A methionine lay in the middle of the binding site on the target, a bacterial aminomethyltransferase C-terminal domain-containing protein. It formed part of a hydrophobic patch bordered by serine, threonine and tyrosine hydroxyls, across which a 74-residue minibinder laid its first helix. All structures and binding effects here were computed, and none was measured.

Target sequence: MLRKIRDEGPSRKLAAFSMIGRGIPRHGYVISDGQNAIGEVSSGGPSPTLDMNIGMGYVPIEYSTLGSTIFIEIRGRPVEAKVTTLPFYTRRRNA

Starting binder: QHLSKADLTLLAKMAAEEAARQGIDDFTGSLEDGRAILTLDKDILTVNFKDGDTLTFRMRPMGNDDYSFEEIPQ

In silico complex, binder last:
């Protein structure tokens, strides 16, 4: 699945993130670097255990590193978020 | 930063929703370097935690690219 995406298209990865600013990330929202669109939110919602919102979205590989700053466009404003886990894709015994 | 099992489960559900939107119903993934291994087999999402805990859900489409998850007792 994730290998198939990388083989067929742009060098993007699905990454998880936590919202630093206020707002709930929603499917279809734009992800930016603060100036330019770089990706798209796939899902989001409030954390069940943290006092913050979390989500997933596609970002270029260079933005998928743990701790990377990204922005979620919410109601026309870039809202800061941080990548919280490694890019999601299949891990097998040969990795 | 280590996510709780509840947060990892929510992320696993989000990943399964995205796979379903792309028409993919068979994958294995990893969150937080293997602290949670998730497997989607058709409409069954399984989340295996490093400590041996396992959660299983049946995923159901709700319309508008939205999904619900019902936990299945083991």
């Amino acid at each position: 699945m994730l290998r198939k995406i990388r083989d067929e298209g742009p060098s993007r990865k699905l990454a998880a993130f936590s919202m630093i600013g206020r707002g709930i990330p929603r499917h279809g929202y734009v992800i930016s670097d603060g100036q330019n669109a770089i990706g798209e939110v796939s899902s989001g919602g409030p954390s069940p255990t943290l006092d913050m919102n979390i989500g997933m979205g596609y970002v270029p590989i260079e933005y998928s590193t743990l701790g990377s700053t990204i922005f979620i466009e919410i109601r026309g404003r870039p809202v800061e978020a941080k990548v919280t886990t490694l890019p999601f894709y299949t891990r097998r015994r040969n990795a | 930063q280590h996510l709780s099992k509840a947060d990892l489960t929510l992320l696993a559900k989000m990943a399964a929703e995205e796979a379903a939107r792309q028409g993919i119903d068979d994958f294995t993934g990893s969150l937080e370097d293997g602290r949670a291994i998730l497997t989607l087999d058709k409409d069954i999402l399984t989340v295996n935690f490093k400590d041996g805990d396992t959660l299983t859900f049946r995923m159901r489409p709700m319309g508008n690219d939205d999904y619900s998850f019902e936990e299945i007792p083991q």

Binder Leu11, Met14 and Ala15 covered that methionine, target Met56. Near one end of the helix, binder Asp7 hydrogen-bonded to a target loop, while toward the other, binder Glu17, Glu18, Arg21 and Gln22 met a polar cluster of target Ser42, Ser43 and Tyr58. Each mutant was made from the best binder so far, the incumbent, and compared with it.

## Mutant 1: Gly29Val

Gly29Val was expected to leave the complex about as stable as before. The glycine, in the binder's first strand, had only grazed target Phe88 and Tyr89. Valine rested against target Pro87 and Tyr89, and the backbone of binder Ala15 gained a hydrogen bond to that tyrosine. The added contacts brought no clear benefit, so the starting design stayed.

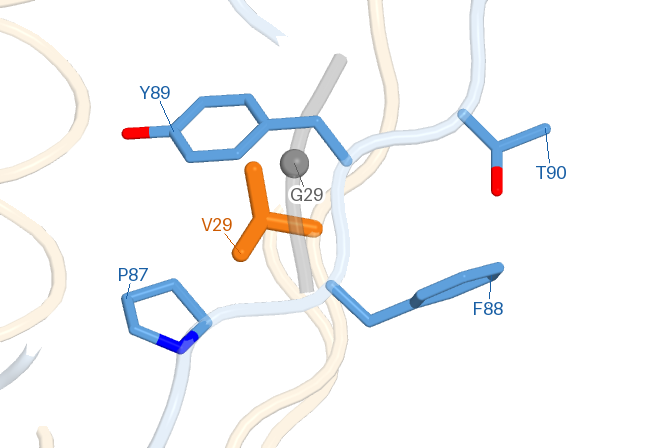
Gly29Val beside target Pro87, Phe88 and Tyr89, with the old side chain gray, the new one orange and target residues blue. Only one of the repeated predictions is pictured each time, with dashes for its possible hydrogen bonds; a bond that most other predictions lack is treated as absent in the text.

## Mutant 2: Asp7Tyr

The Asp7Tyr variant seemed, in the prediction, to bind far less strongly than the incumbent. Aspartate had hydrogen-bonded to target Ser47 and Thr49, and a compact carboxylate suits such a pair of hydroxyls. A bulky ring probably could not replace it, although the mutant could not be placed reliably on the target.

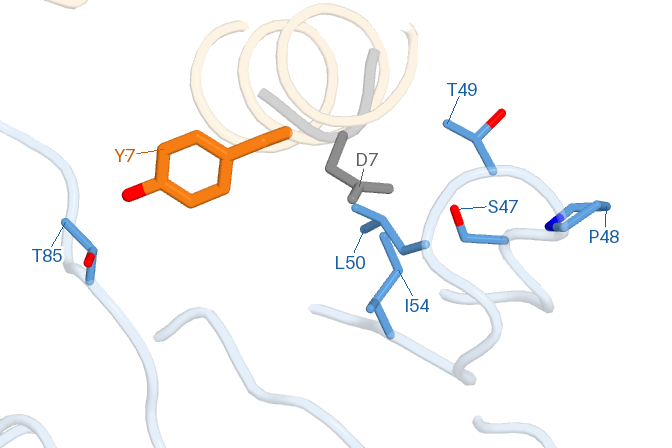
Asp7Tyr beside the target loop from Ser47 to Leu50.

## Mutant 3: Ala6Pro/Leu11Gln

With Ala6Pro/Leu11Gln in place, the binder was predicted to fall far short of the incumbent. Binder Ala6 had touched target Pro48, and Leu11 had nestled among target Ala16, Ile54 and Met56. No dependable binding geometry emerged. Proline may have disturbed the helix, or glutamine may have been too polar for the patch.

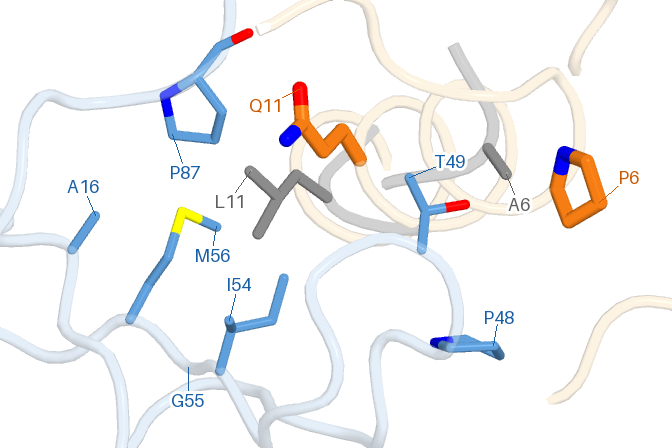
Ala6Pro and Leu11Gln with target Ala16, Pro48, Ile54 and Met56.

## Mutant 4: Asp7Tyr/Glu18Gln

Under Asp7Tyr/Glu18Gln, computed binding was far worse. Binder Glu18 had lain against target Ser42 and hydrogen-bonded to target Tyr58, but the mutant's contacts were uncertain. Losing the aspartate's grip on the target loop could account for the result, as in mutant 2, so little was learned about glutamine.

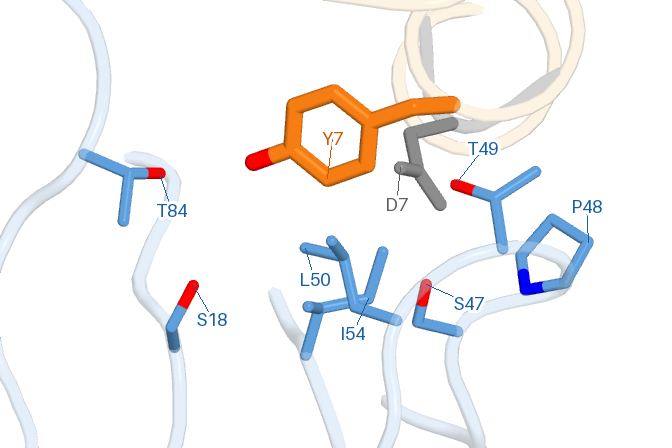
Asp7Tyr, laid onto the earlier design's pose, near target Ser47, Pro48 and Thr49.

## Mutant 5: Glu18Asp

Glu18Asp was expected to strengthen the complex, and this mutant became the incumbent. Glutamate had touched target Ser42 and Tyr58 but hydrogen-bonded only to the latter. Aspartate kept the packing and bonded to target Ser42, Tyr58 and Tyr89. With the same charge and one methylene fewer, it apparently held its carboxylate at a better distance from these hydroxyls.

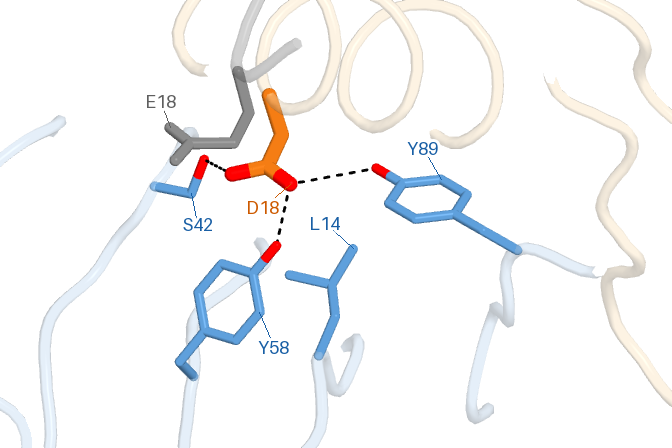
Glu18Asp among target Leu14, Ser42, Tyr58 and Tyr89.

## Mutant 6: Ala15Arg/Gln22Leu

The modelled Ala15Arg/Gln22Leu variant seemed to bind far more weakly than the incumbent. On the binder helix, Ala15 had sat against target Met56 and Gln22 had hydrogen-bonded to target Tyr58. Arginine brought bulk and charge to a hydrophobic spot, while leucine's side chain could form no hydrogen bond. Either might explain the loss, and there was no trustworthy structure to consult.

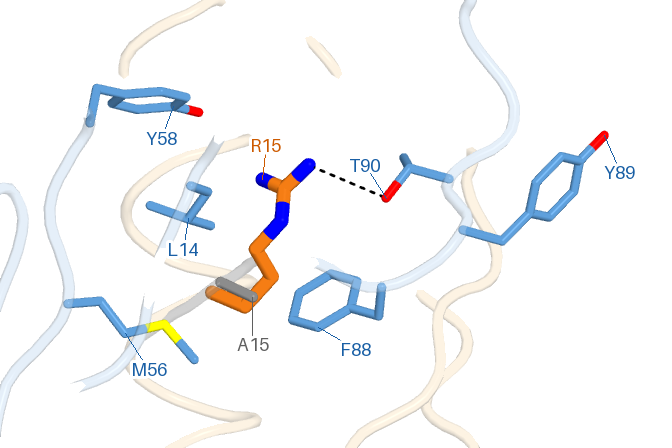
Ala15Arg near target Met56, Tyr58, Phe88 and Tyr89.

## Mutant 7: Phe27Met/Pro61Asp

With Phe27Met/Pro61Asp in place, the binder was predicted to outbind the incumbent, and both mutations were carried forward. Methionine, in the first strand, leaned on target Tyr89 as phenylalanine had. Position 61, in the fourth strand, made no lasting target contact before or after. Binder Asp18 gained packing against target Tyr89, and the backbone of binder Ala19 gained a hydrogen bond to it. Flexible methionine may have let the tyrosine settle against the helix, but neither mutation was tested alone.

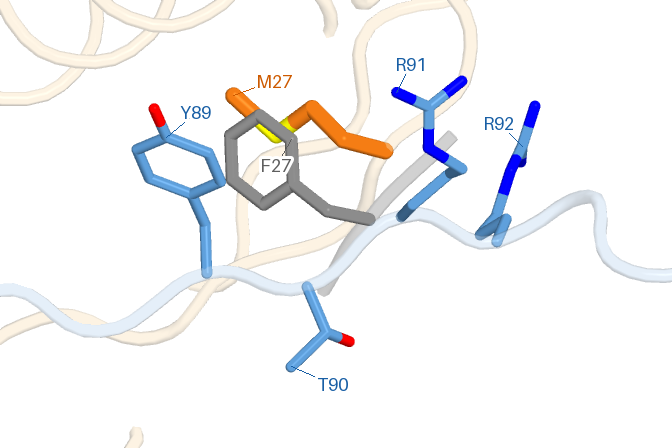
Phe27Met beside target Tyr89, Thr90, Arg91 and Arg92.

## Mutant 8: Asp26Trp

Under Asp26Trp, predicted binding was much worse. This first-strand aspartate had held target Arg92 through packing, a salt bridge and a hydrogen bond between backbones. Tryptophan lay against target Arg91 and Arg93 instead, and binder Asp18 and Ala19 lost their bonds to target Tyr89. New packing elsewhere, on target Phe88 and Thr90, evidently did not repay the lost polar pairings.

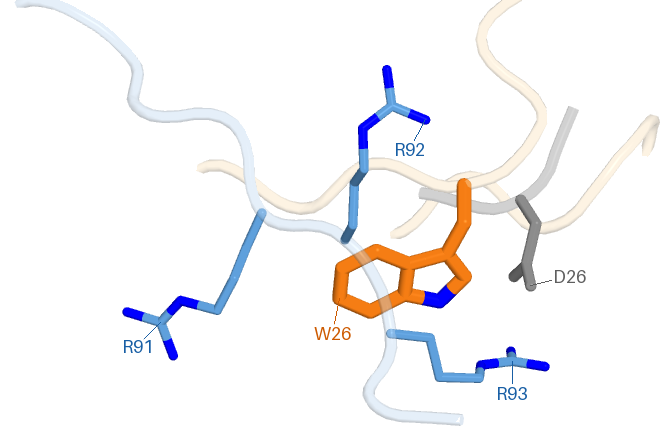
Asp26Trp with target Arg91, Arg92 and Arg93.

## Mutant 9: Asp18Val/Arg21Thr

Asp18Val/Arg21Thr was expected to weaken the complex greatly. Valine could not reproduce the aspartate's bonds to target Ser42, Tyr58 and Tyr89. Threonine was probably too short to replace the arginine, which had rested on target His27 and bonded to target Ser43 and the Ser42 backbone. The mutant's placement was unresolved, as was each mutation's share of the loss.

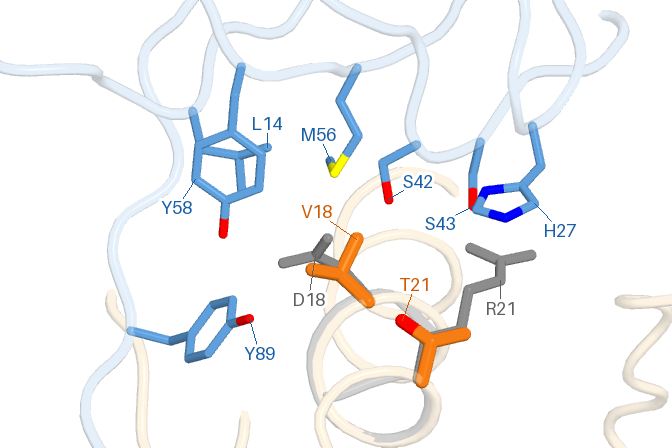
Asp18Val/Arg21Thr, laid onto the earlier design's pose, with target His27, Ser42, Ser43, Tyr58 and Tyr89.

## Mutant 10: Arg21Gln

The Arg21Gln variant seemed, by computation, to bind far less strongly than the incumbent. Glutamine kept none of the arginine's contacts with target His27, Ser42 and Ser43. Its helix neighbours suffered too: Met14 left target Ile54, and Asp18 lost its bond to target Ser42 and its packing on Tyr89. Polarity alone was apparently insufficient without arginine's reach and guanidinium group.

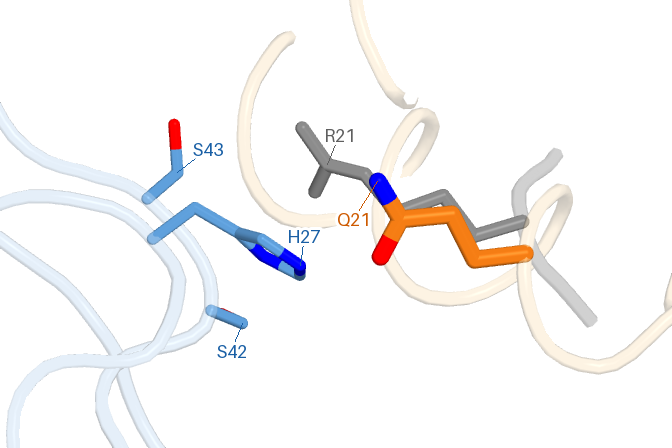
Arg21Gln with target His27, Ser42 and Ser43.

## Mutant 11: Asp18Met/Met27Trp

With Asp18Met/Met27Trp in place, the binder was predicted to trail the incumbent badly. Methionine removed the carboxylate that had joined target Ser42, Tyr58 and Tyr89, and tryptophan enlarged a side chain already touching that last tyrosine. Both could have disrupted the same corner of the site, but no reliable arrangement was found to confirm it.

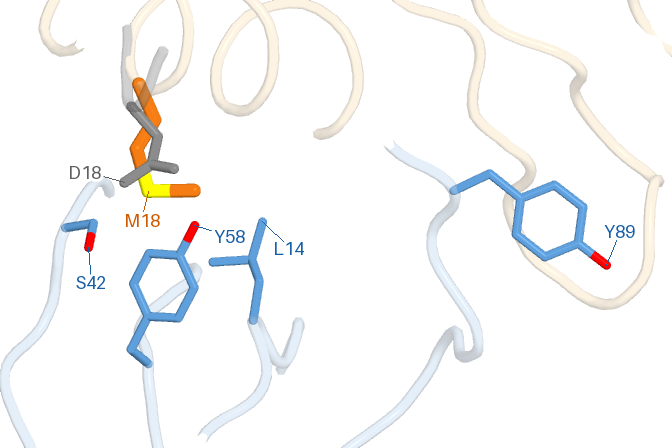
Asp18Met among target Leu14, Ser42, Tyr58 and Tyr89.

## Mutant 12: Leu31Phe

Under Leu31Phe, modelled binding was far worse. The first-strand leucine had touched target Pro87, and phenylalanine reached target Met56 as well. However, binder Asp18 and Ala19 lost their hydrogen bonds to target Tyr89. The larger ring may have shifted the fit enough to spoil contacts elsewhere.

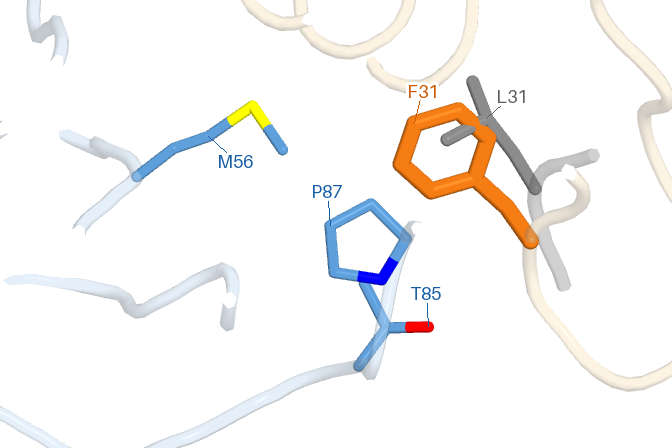
Leu31Phe near target Met56, Thr85 and Pro87.

## Mutant 13: Leu11Phe

Leu11Phe was expected to weaken the complex severely. In the incumbent, this helix leucine contacted target Ala16 and Met56, to which phenylalanine added Ile54 and Thr85. Meanwhile, target Tyr89 lost its packing with binder Asp18 and its bond to Ala19, and binder Thr28 no longer lay against target Arg92. Extra bulk under the helix plausibly kept the binder from seating fully.

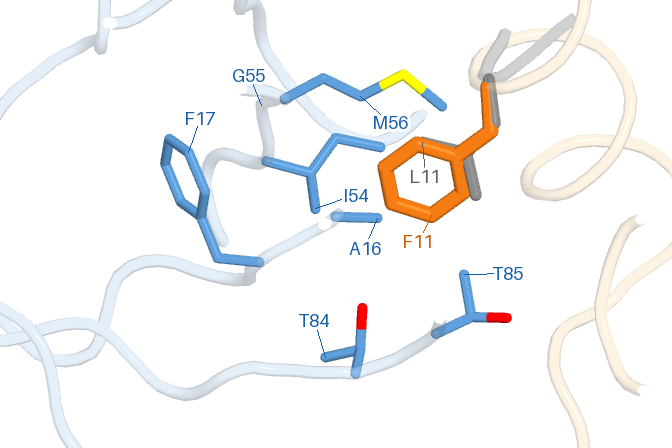
Leu11Phe with target Ala16, Ile54, Met56 and Thr85.

## Mutant 14: Met14Leu

The Met14Leu variant seemed, as modelled, to bind less strongly than the incumbent. Leucine covered the same target residues, Ser43, Gly44, Ile54, Gly55 and Met56, and added a backbone hydrogen bond to Ser43. Yet binder Glu17 and Arg21 both lost their bonds to that serine. Unbranched methionine may have let the helix lie better on this glycine-rich surface.

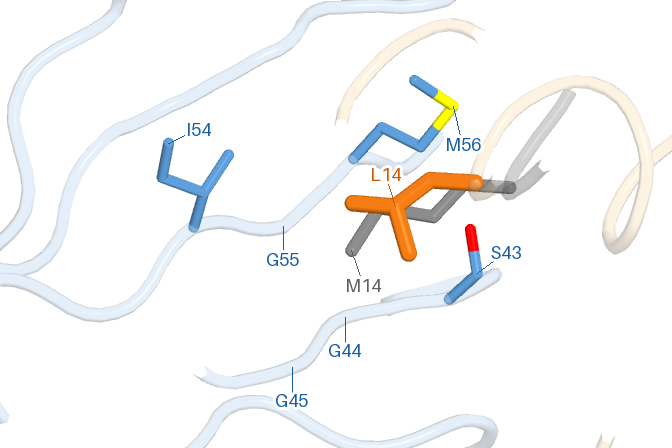
Met14Leu over target Ser43 to Gly45 and Ile54 to Met56.

## Mutant 15: Asp18Glu/Asp41Trp

With Asp18Glu/Asp41Trp in place, predicted binding fell far below the incumbent's. The restored glutamate hydrogen-bonded only to target Tyr58, and binder Ala19 and Gln22 also lost their bonds to target Tyr89. In the second strand, Asp41 had merely brushed target Arg92, and tryptophan found no steady partner. Mutant 5 suggested that glutamate contributed to the loss, though tryptophan may have added to it.

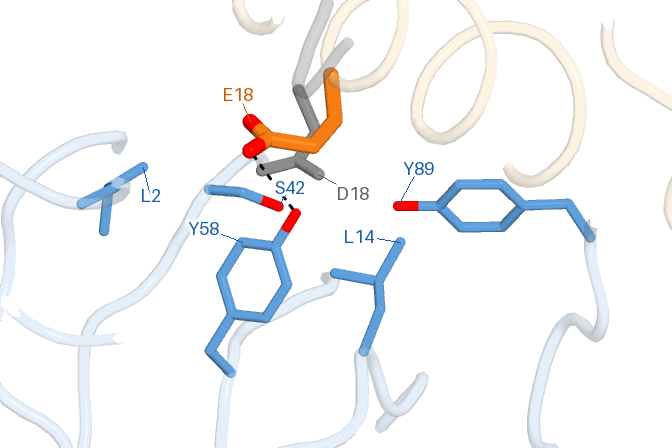
Asp18Glu with target Ser42, Tyr58 and Tyr89.

## Mutant 16: Gln22Tyr/Asp65His

Under Gln22Tyr/Asp65His, computed binding was much poorer. Binder Gln22 had bridged target Tyr58 and Tyr89 with hydrogen bonds, whereas the new tyrosine held no stable contact. Binder Asp18 and Ala19 lost their bonds to target Tyr89, although binder Met27 gained contact with target Thr90. Loop position 65 touched target His27 either way, making position 22 the likelier, but unproven, cause.

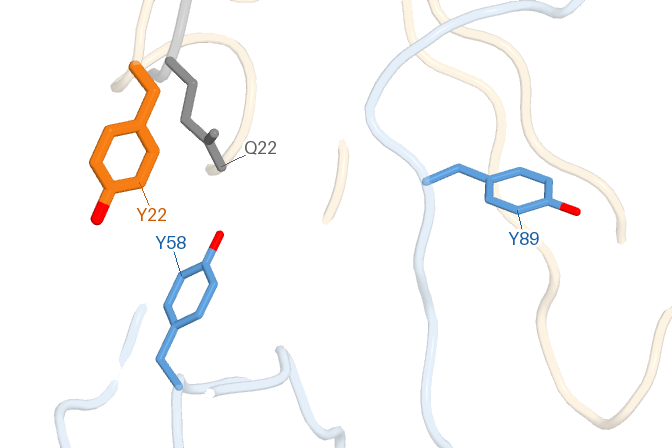
Gln22Tyr beside target Tyr58 and Tyr89.

## What the predictions favored

The best design was mutant 7, carrying Glu18Asp/Phe27Met/Pro61Asp. It was predicted to bind far better than the start, with moderate confidence in its interface.

Final binder: QHLSKADLTLLAKMAAEDAARQGIDDMTGSLEDGRAILTLDKDILTVNFKDGDTLTFRMRDMGNDDYSFEEIPQ

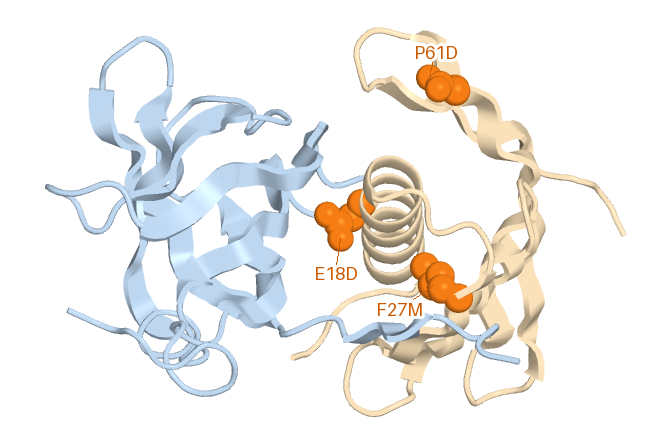
The final complex, with the target pale blue, the binder pale orange and side chains that differ from the start as orange spheres.

The predictions favored a helix with medium-sized hydrophobic side chains over target Met56: leucine at binder position 11 and methionine at 14. On either side they favored polar groups of suitable reach: Asp7 for target Ser47 and Thr49, Asp18 for target Ser42, Tyr58 and Tyr89, Arg21 for target His27, Ser42 and Ser43, and probably Gln22 for the two tyrosines.

In the favored first strand, binder Asp26, Thr28 and Ser30 paired backbones with target Arg92, Thr90 and Phe88, respectively. Asp26 added a salt bridge, while binder Met27 and Leu31 covered target Tyr89 and Pro87.

The predictions argued against bulky aromatics at binder positions 7, 11, 26 and 31, a longer acid at 18 and a shorter side chain at 21. Above all, they favored preserving the hydrogen bonds around target Tyr89 over adding packing at their expense.